Interviewer: What is the target?

Designer: It is a TonB C-terminal domain-containing protein from Microvirga, and our sequence may cover just one domain. The site combines a helical face with a neighbouring strand and loops. The binder is a nanobody.

Interviewer: The target sequence is: MFVLMGAIPAQALSKSEKTALVGILVAQIARCYSPAPGQTEAAIIKLHLERNGSVADLQVLEPQPNSETNQAVIQAAERAIRRCAHFEIPAKFGASYDLWKRVTIQLGR

The starting nanobody is: DVQLVESGGGLVQPGGSLRLSCAASESIAGIPLMAWYRQGPGEQRELVAVISSKGVRHYADSVKGRFTISRDNAKNMVYLLMSNLRPEDTAVYYCNRLLGGPWGQGTQVTVSS

Structure prediction before any mutation:
């Protein structure tokens, strides 16, 4: 017997809903984030979030870890996400998970 | 109500650069999230970039790598540095707090060859 597993269609977010979601994520990260000492460049990170708001994966896209200064910037970004650990995502965004499961954030400058 | 005055728009060729400015009538130091939006002809206003008071930023996919948002709390200014401009960047640009109150007049950016 085959069970038909229907795909749940992704729901589009309005522009105002996307803006609210961005605000929720940026504000929560801002409470955890401290810049690295001597930081002059941004860290650009890509997050993969679980449906419950936990971080499934973190990728630091910039800078490259080719100096102690850059390594400190990367560590500050990683520390910020580890401190936040879990993002509170309002339930109304659950049907739109495919739209927010991957997000790119710039930290610092 | 905080009043916001956008400036710095203009006509520019593709590949060009502009720096938009947003002057606030009151201190922005206590405003957690400031943003730039844009509205193209016949389009809905859309978020372009947001910046927190701590320098955490997010950009729309269409502008990542080309636009930089910044804020100067001492001068009550928010900026949008736009580079490598494309015709699809043509819009009226607005500054506001994220999910904020009344809109200013905006500043027109036109990218045309």
């Amino acid at each position: 017997m085959f069970v038909l597993m229907g795909a749940i269609p992704a729901q589009a977010l309005s522009k105002s809903e996307k803006t609210a979601l961005v605000g929720i994520l940026v504000a929560q990260i801002a409470r955890c984030y401290s810049p690295a000492p001597g930081q002059t460049e941004a860290a650009i990170i890509k997050l993969h979030l679980e449906r419950n708001g936990s971080v499934a994966d973190l990728q630091v896209l910039e800078p490259q870890p080719n100096s102690e200064t850059n390594q400190a910037v990367i560590q500050a970004a990683e520390r910020a996400i580890r401190r936040c650990a879990h993002f509170e995502i309002p339930a109304k965004f659950g049907a739109s998970y495919d739209l927010w499961k991957r997000v790119t954030i710039q930290l610092g400058r | 109500d905080v009043q916001l005055v956008e400036s710095g728009g203009g006509l520019v060729q593709p590949g060009g650069s502009l720096r938009l400015s947003c002057a606030a009538s009151e201190s922005i130091a206590g405003i957690p999230l400031m943003a730039w939006y844009r509205q193209g002809p016949g389009e809905q206003r859309e978020l372009v970039a947001v910046i927190s008071s701590k320098g955490v930023r997010h950009y729309a996919d269409s502008v990542k790598g080309r636009f930089t948002i910044s804020r100067d709390n001492a001068k009550n200014m928010v900026y949008l540095l736009m580079s490598n401009l494309r015709p699809e960047d043509t819009a009226v640009y607005y500054c506001n707090r994220l999910l904020g109150g009344p809109w200013g007049q905006g500043t027109q950016v036109t990218v045309s060859s």

How do they meet?

Designer: Every structure and every verdict on binding here is a computed prediction, not a measurement. Numbering is sequential along each chain, without an antibody scheme. The binder's CDR2 lies between the target helix around V26 and the stretch from I105 to R109. CDR1 touches target G23 and V26, CDR3 touches T19 and A20, and framework E46 forms a salt bridge with target K15. Each candidate makes one edit to the binder and is compared with the running best.

Interviewer: What does L33E do in CDR1?

Designer: It is predicted to be severely damaging. Leucine rests against target G23 and V26, and with glutamate there is no reliable model of the complex. That patch probably cannot compensate a charge for the water it loses.

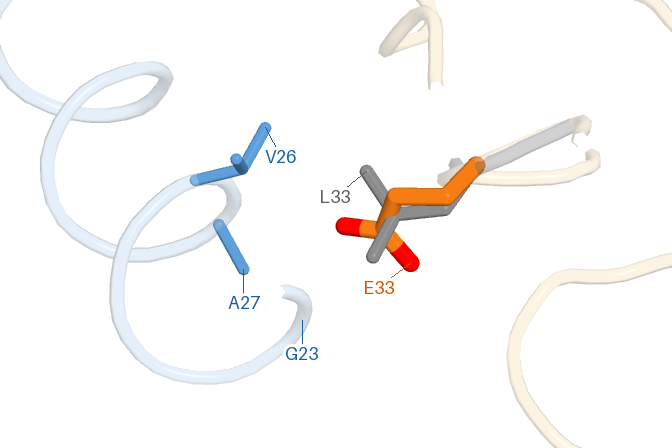
L33E overlaid on the earlier pose near target G23, V26 and A27, with the old side chain gray, the new one orange and target residues blue. Only one of the repeated predictions is pictured each time, with dashes for its possible hydrogen bonds; a bond that most other predictions lack is treated as absent in the text.

Interviewer: And G55L, in CDR2?

Designer: That edit is predicted to be clearly advantageous, and it joins the running best. Glycine offers only a backbone hydrogen bond to target G108. Leucine keeps the bond and also packs against G108, although binder R57 stops packing against target R109. The gain plausibly comes from having a side chain to cover the target loop.

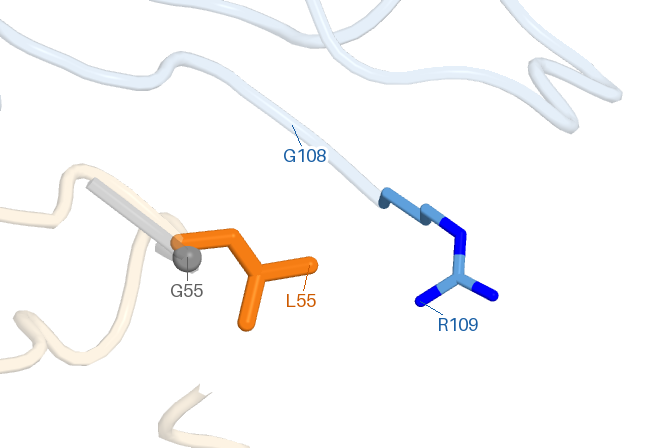
G55L beside target G108 and R109.

Interviewer: What about V56I, next door?

Designer: The prediction is that it is very damaging. Valine nestles among target V26, I29, A30, Y33 and L107, whereas the isoleucine candidate has no dependable pose. One extra carbon may be more than this hydrophobic pocket can hold.

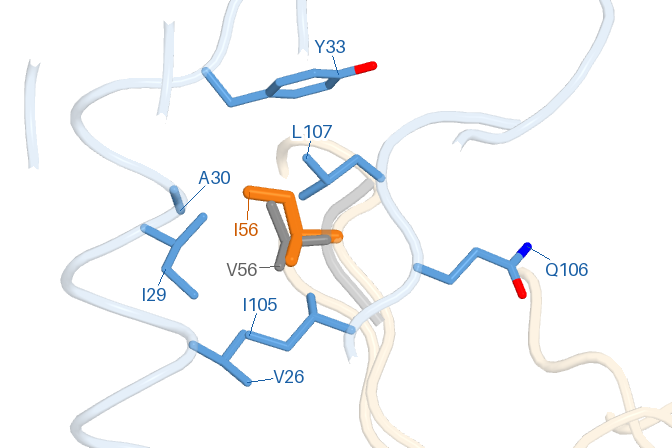
V56I among target V26, I29, A30, Y33 and L107.

Interviewer: How does S52M fare?

Designer: It is predicted to be highly damaging. This CDR2 serine only grazes target V26 and A30, and methionine leaves the binder's placement uncertain. A light contact need not mean spare room, and the longer side chain may crowd the helix.

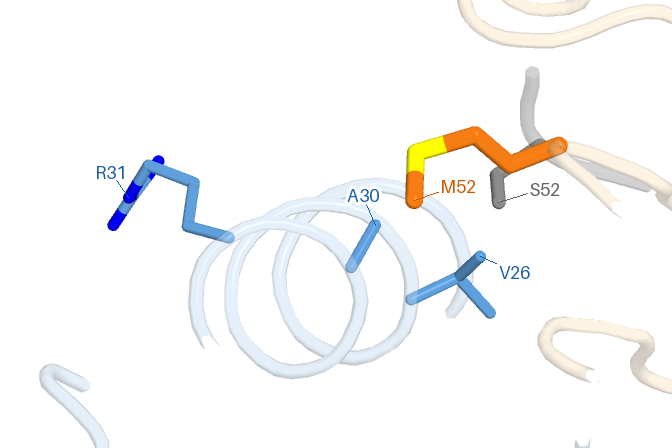
S52M overlaid on the earlier pose near target V26, A30 and R31.

Interviewer: What happens with V56G?

Designer: A strongly damaging effect is predicted. Glycine removes the side chain that fills the pocket between target V26 and L107, and no convincing complex emerges. It likely leaves a cavity and loosens CDR2.

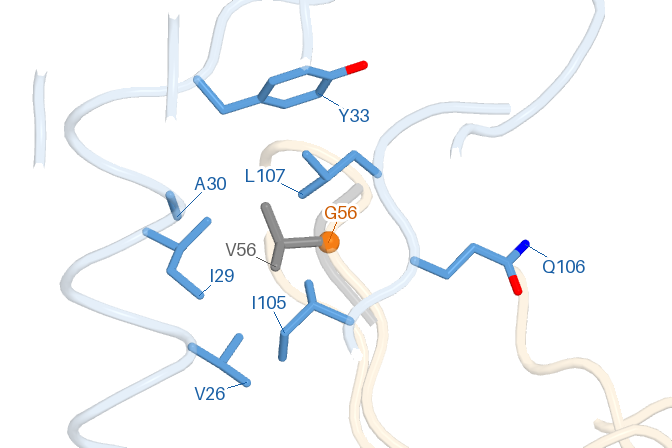
V56G overlaid on the earlier pose among target V26, I29, A30, Y33 and L107.

Interviewer: Over in CDR3, what about L98R?

Designer: That is predicted to be severely damaging. Leucine lies against target T19, while the arginine version cannot be placed with confidence. A long, charged side chain may be a poor cover for threonine's methyl group, though this one substitution cannot separate size from charge.

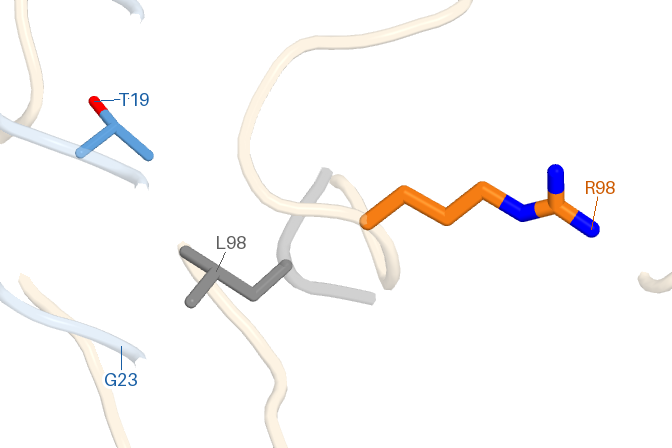
L98R near target T19 and G23.

Interviewer: Back in CDR2, how does R57W do?

Designer: It too is predicted to be very damaging. Arginine packs against target Q106, pairs with it backbone to backbone, and hydrogen-bonds to the backbone of G108 and R109. Tryptophan yields no trustworthy pose. Its rigid ring probably cannot reach those loop partners as a flexible, positively charged side chain can.

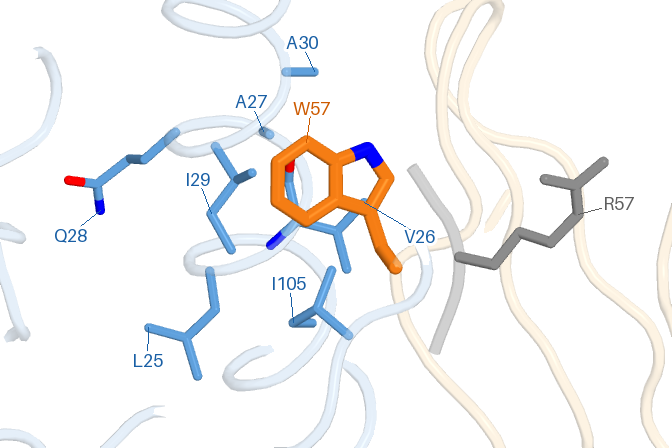
R57W overlaid on the earlier pose, with target V26, I29, A30 and I105.

Interviewer: And H58F?

Designer: This candidate is predicted to be plainly advantageous and becomes the running best, carrying L55 and F58. Histidine packs against target V22 and I105. Phenylalanine keeps both and reaches V103 as well. Those neighbours are all hydrophobic, so a slightly larger ring without polar nitrogens seems a better match.

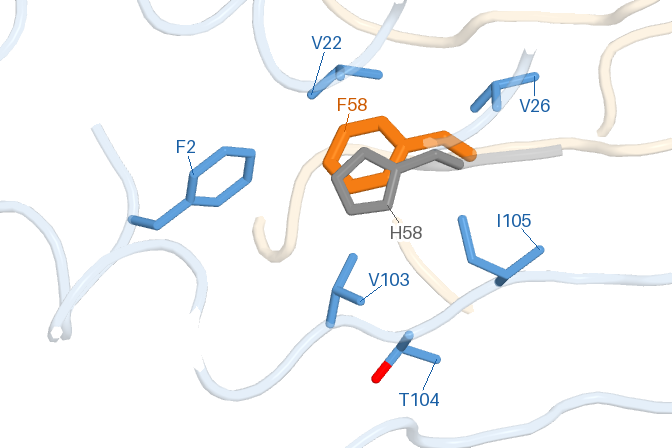
H58F near target V22, V103 and I105.

Interviewer: With F58 in place, what does V56I do?

Designer: Again it is predicted to be strongly damaging. Valine here contacts target V26, I29, A30 and L107, and isoleucine still gives no reliable arrangement. The edit at 58 does not appear to make the pocket more accommodating.

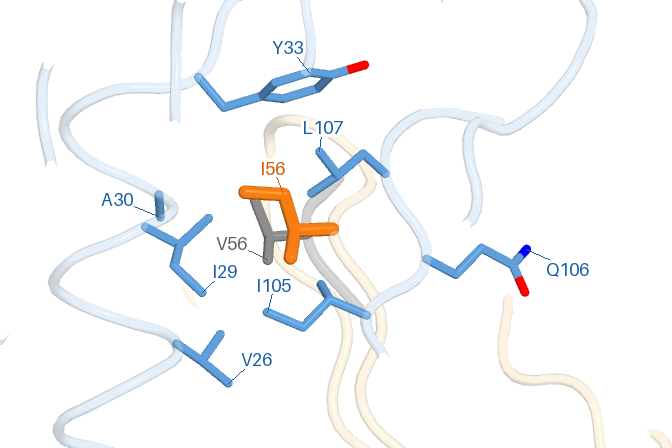
V56I beside target V26, I29, A30 and L107.

Interviewer: What comes of L55T?

Designer: It is predicted to be tolerated, with about the same result, so leucine stays. Threonine loses leucine's contact with target P35 but retains the packing and backbone hydrogen bond at G108. That suggests the P35 contact matters little.

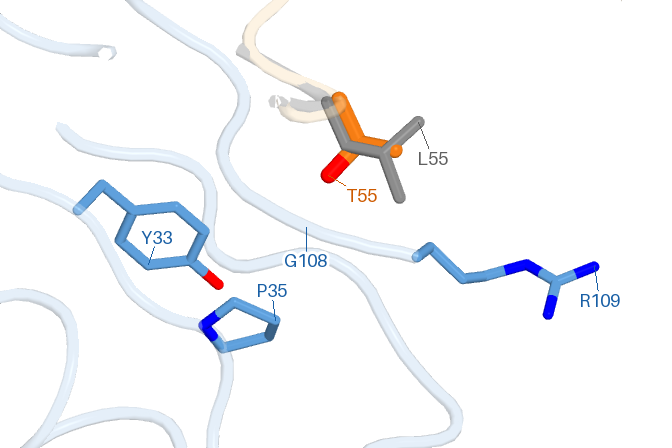
L55T near target P35, G108 and R109.

Interviewer: And a charge there, with L55E?

Designer: Glutamate is also predicted to be tolerated, and the running best is unchanged. It gives up target P35 and keeps both interactions with G108, while binder Y59 gains packing against target Q106. Target R109 is nearby, but no salt bridge appears. This position may be exposed enough for the charge to stay in water.

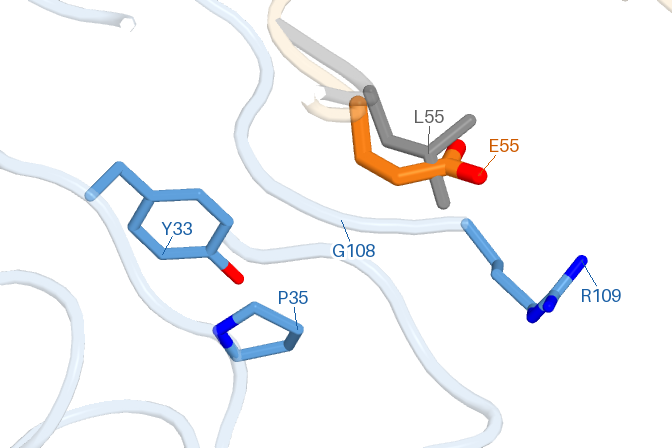
L55E near target P35, G108 and R109.

Interviewer: How about V56A?

Designer: The models predict it to be highly damaging. Valine's branches fit among target V26, I29, A30 and L107, and with alanine the pose becomes doubtful. A lone methyl group presumably fills too little of the space.

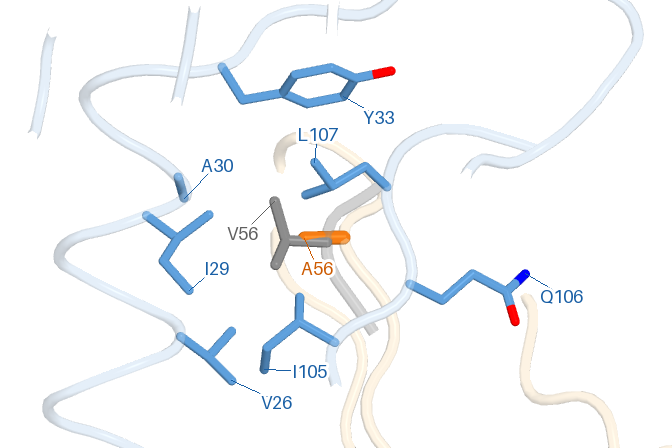
V56A overlaid on the earlier pose among target V26, I29, A30 and L107.

Interviewer: What does V50A do, at the start of CDR2?

Designer: It is predicted to be severely damaging. Valine only brushes target V22 and V26, yet alanine leaves no credible complex. Such light contacts don't explain so large an effect. Valine may help support the binder's own surface, but that is conjecture.

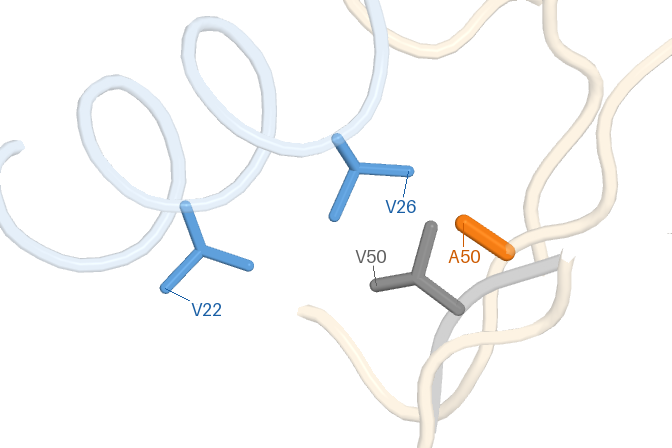
V50A near target V22 and V26.

Interviewer: What about R57K?

Designer: Lysine is predicted to be clearly advantageous, so K57 joins L55 and F58 in the running best. It keeps arginine's packing and backbone pairing with target Q106, plus the hydrogen bond to the R109 backbone. It loses the bond to G108 and gains packing against R109, while binder Y37 loses contact with target T19. With gains and losses mixed, the cause is unclear, though a slimmer charged tip may fit the loop better than arginine or a tryptophan ring.

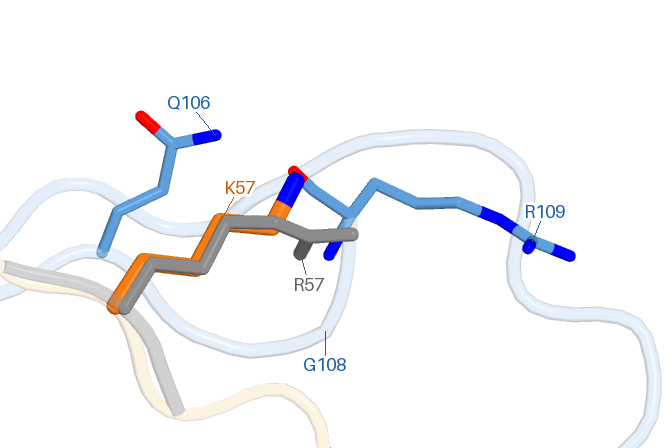
R57K beside target Q106, G108 and R109.

Interviewer: How does S52M fare on this background?

Designer: It is still predicted to be very damaging. Serine again just skims target V26 and A30, and methionine again prevents a confident placement. The repeat supports the idea that space beside the helix is limited.

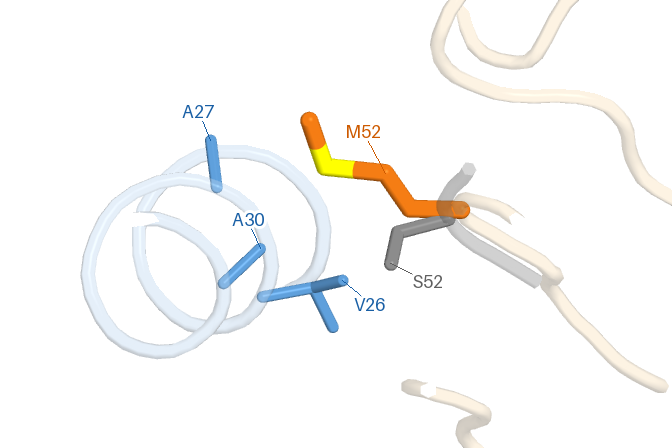
S52M near target V26, A27 and A30.

Interviewer: And V56T?

Designer: Threonine there is predicted to be strongly damaging. Valine sits against target V26, I29, A30, Y33 and L107, and its replacement gives no dependable model. The two are almost the same shape, so the likely problem is a hydroxyl group buried in nonpolar surroundings.

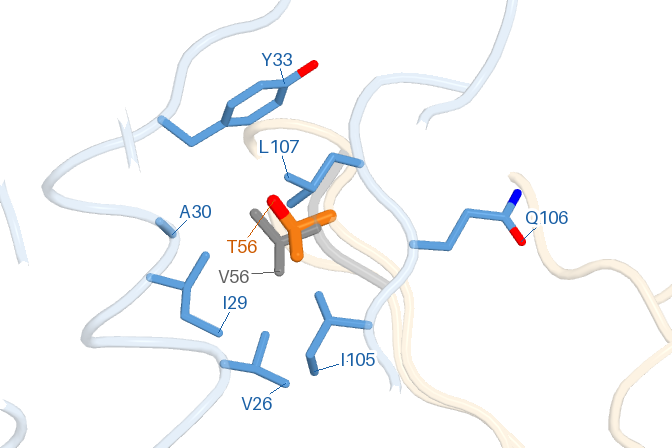
V56T overlaid on the earlier pose among target V26, I29, A30, Y33 and L107.

Interviewer: What happens in CDR1 with L33Y?

Designer: The edit is predicted to be highly damaging. Leucine covers target G23 and V26, but with tyrosine the binding mode is unresolved. Glycine lets a partner come close to the helix, where a broad ring may not fit. Taken with the glutamate result, this points to a moderately sized, nonpolar side chain.

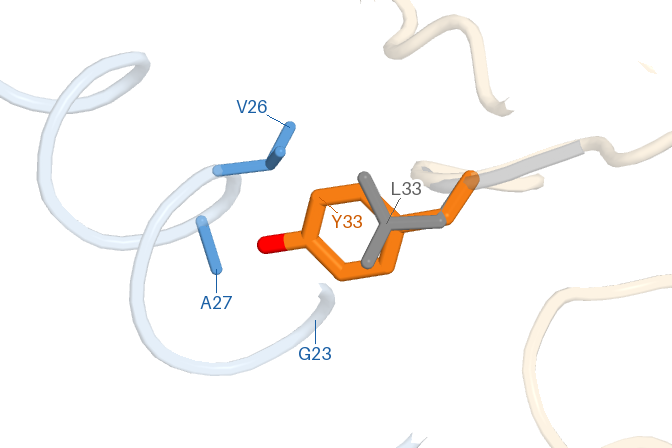
L33Y overlaid on the earlier pose near target G23, V26 and A27.

Interviewer: What does L55W do?

Designer: It is predicted to be tolerated, with no real gain, so the running best keeps leucine. Tryptophan preserves the backbone bond and packing at target G108 and adds packing against R109. Very different side chains perform alike here, which suggests that covering G108 is enough.

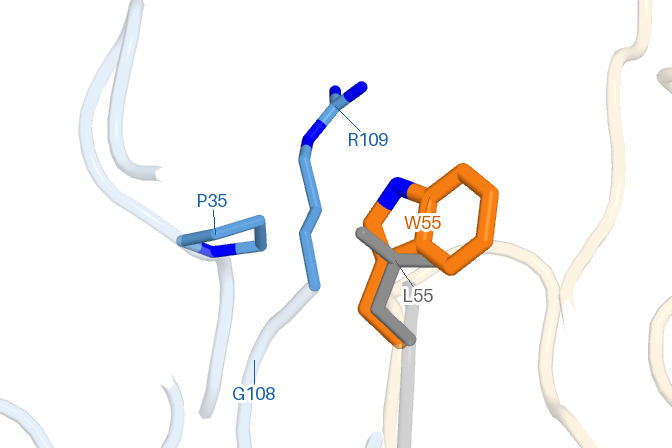
L55W near target P35, G108 and R109.

Interviewer: And V56L?

Designer: That candidate is predicted to be severely damaging. Valine's fit against target V26, I29, A30, Y33 and L107 gives way to an uncertain pose. Leucine is hydrophobic too, but it is larger and branches farther from the backbone, so the pocket appears to select for shape as well as chemistry.

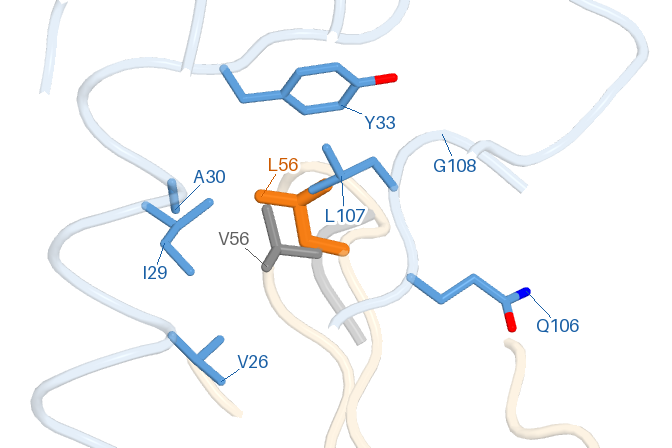
V56L overlaid on the earlier pose among target V26, I29, A30, Y33 and L107.

Interviewer: Which design comes out best overall?

Designer: The one with G55L, H58F and R57K, all in CDR2. It is predicted to bind far better than the start, and its interface is modelled with confidence. Its sequence is: DVQLVESGGGLVQPGGSLRLSCAASESIAGIPLMAWYRQGPGEQRELVAVISSKLVKFYADSVKGRFTISRDNAKNMVYLLMSNLRPEDTAVYYCNRLLGGPWGQGTQVTVSS

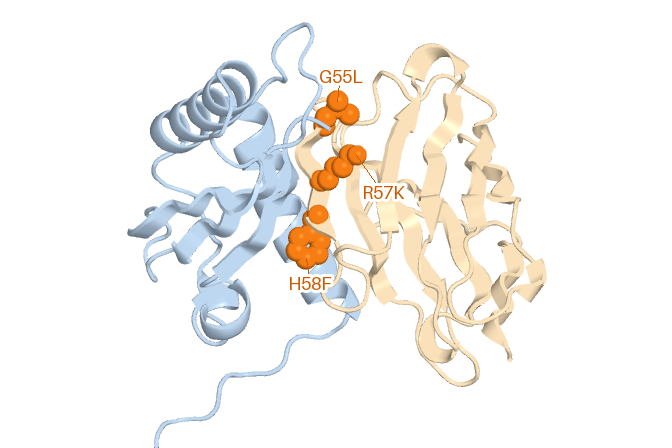
The whole final complex, with the target pale blue, the binder pale orange and the side chains that differ from the start as orange spheres.

Interviewer: So what does this target want from a binder?

Designer: The predictions favor a closely fitted CDR2. Valine at binder position 56 fills the pocket of target V26, I29, A30, Y33 and L107. Phenylalanine at 58 covers target V22 and I105, and lysine at 57 lies along Q106 and R109. Backbone hydrogen bonds from 55 and 57 tie the loop to target G108 and Q106. Position 55 does better with a side chain than with glycine, but accepts nonpolar, polar and acidic ones.

Around that core, the models favor keeping binder L33, V50, S52 and L98 against the helix. The salt bridge from binder E46 to target K15, and the packing by binder Q44, L47 and L99, persist but are untested by edits. The predictions argue against anything smaller, larger or more polar at 56, glutamate or tyrosine at 33, arginine at 98, tryptophan at 57, added bulk at 52 and trimming the side chain at 50.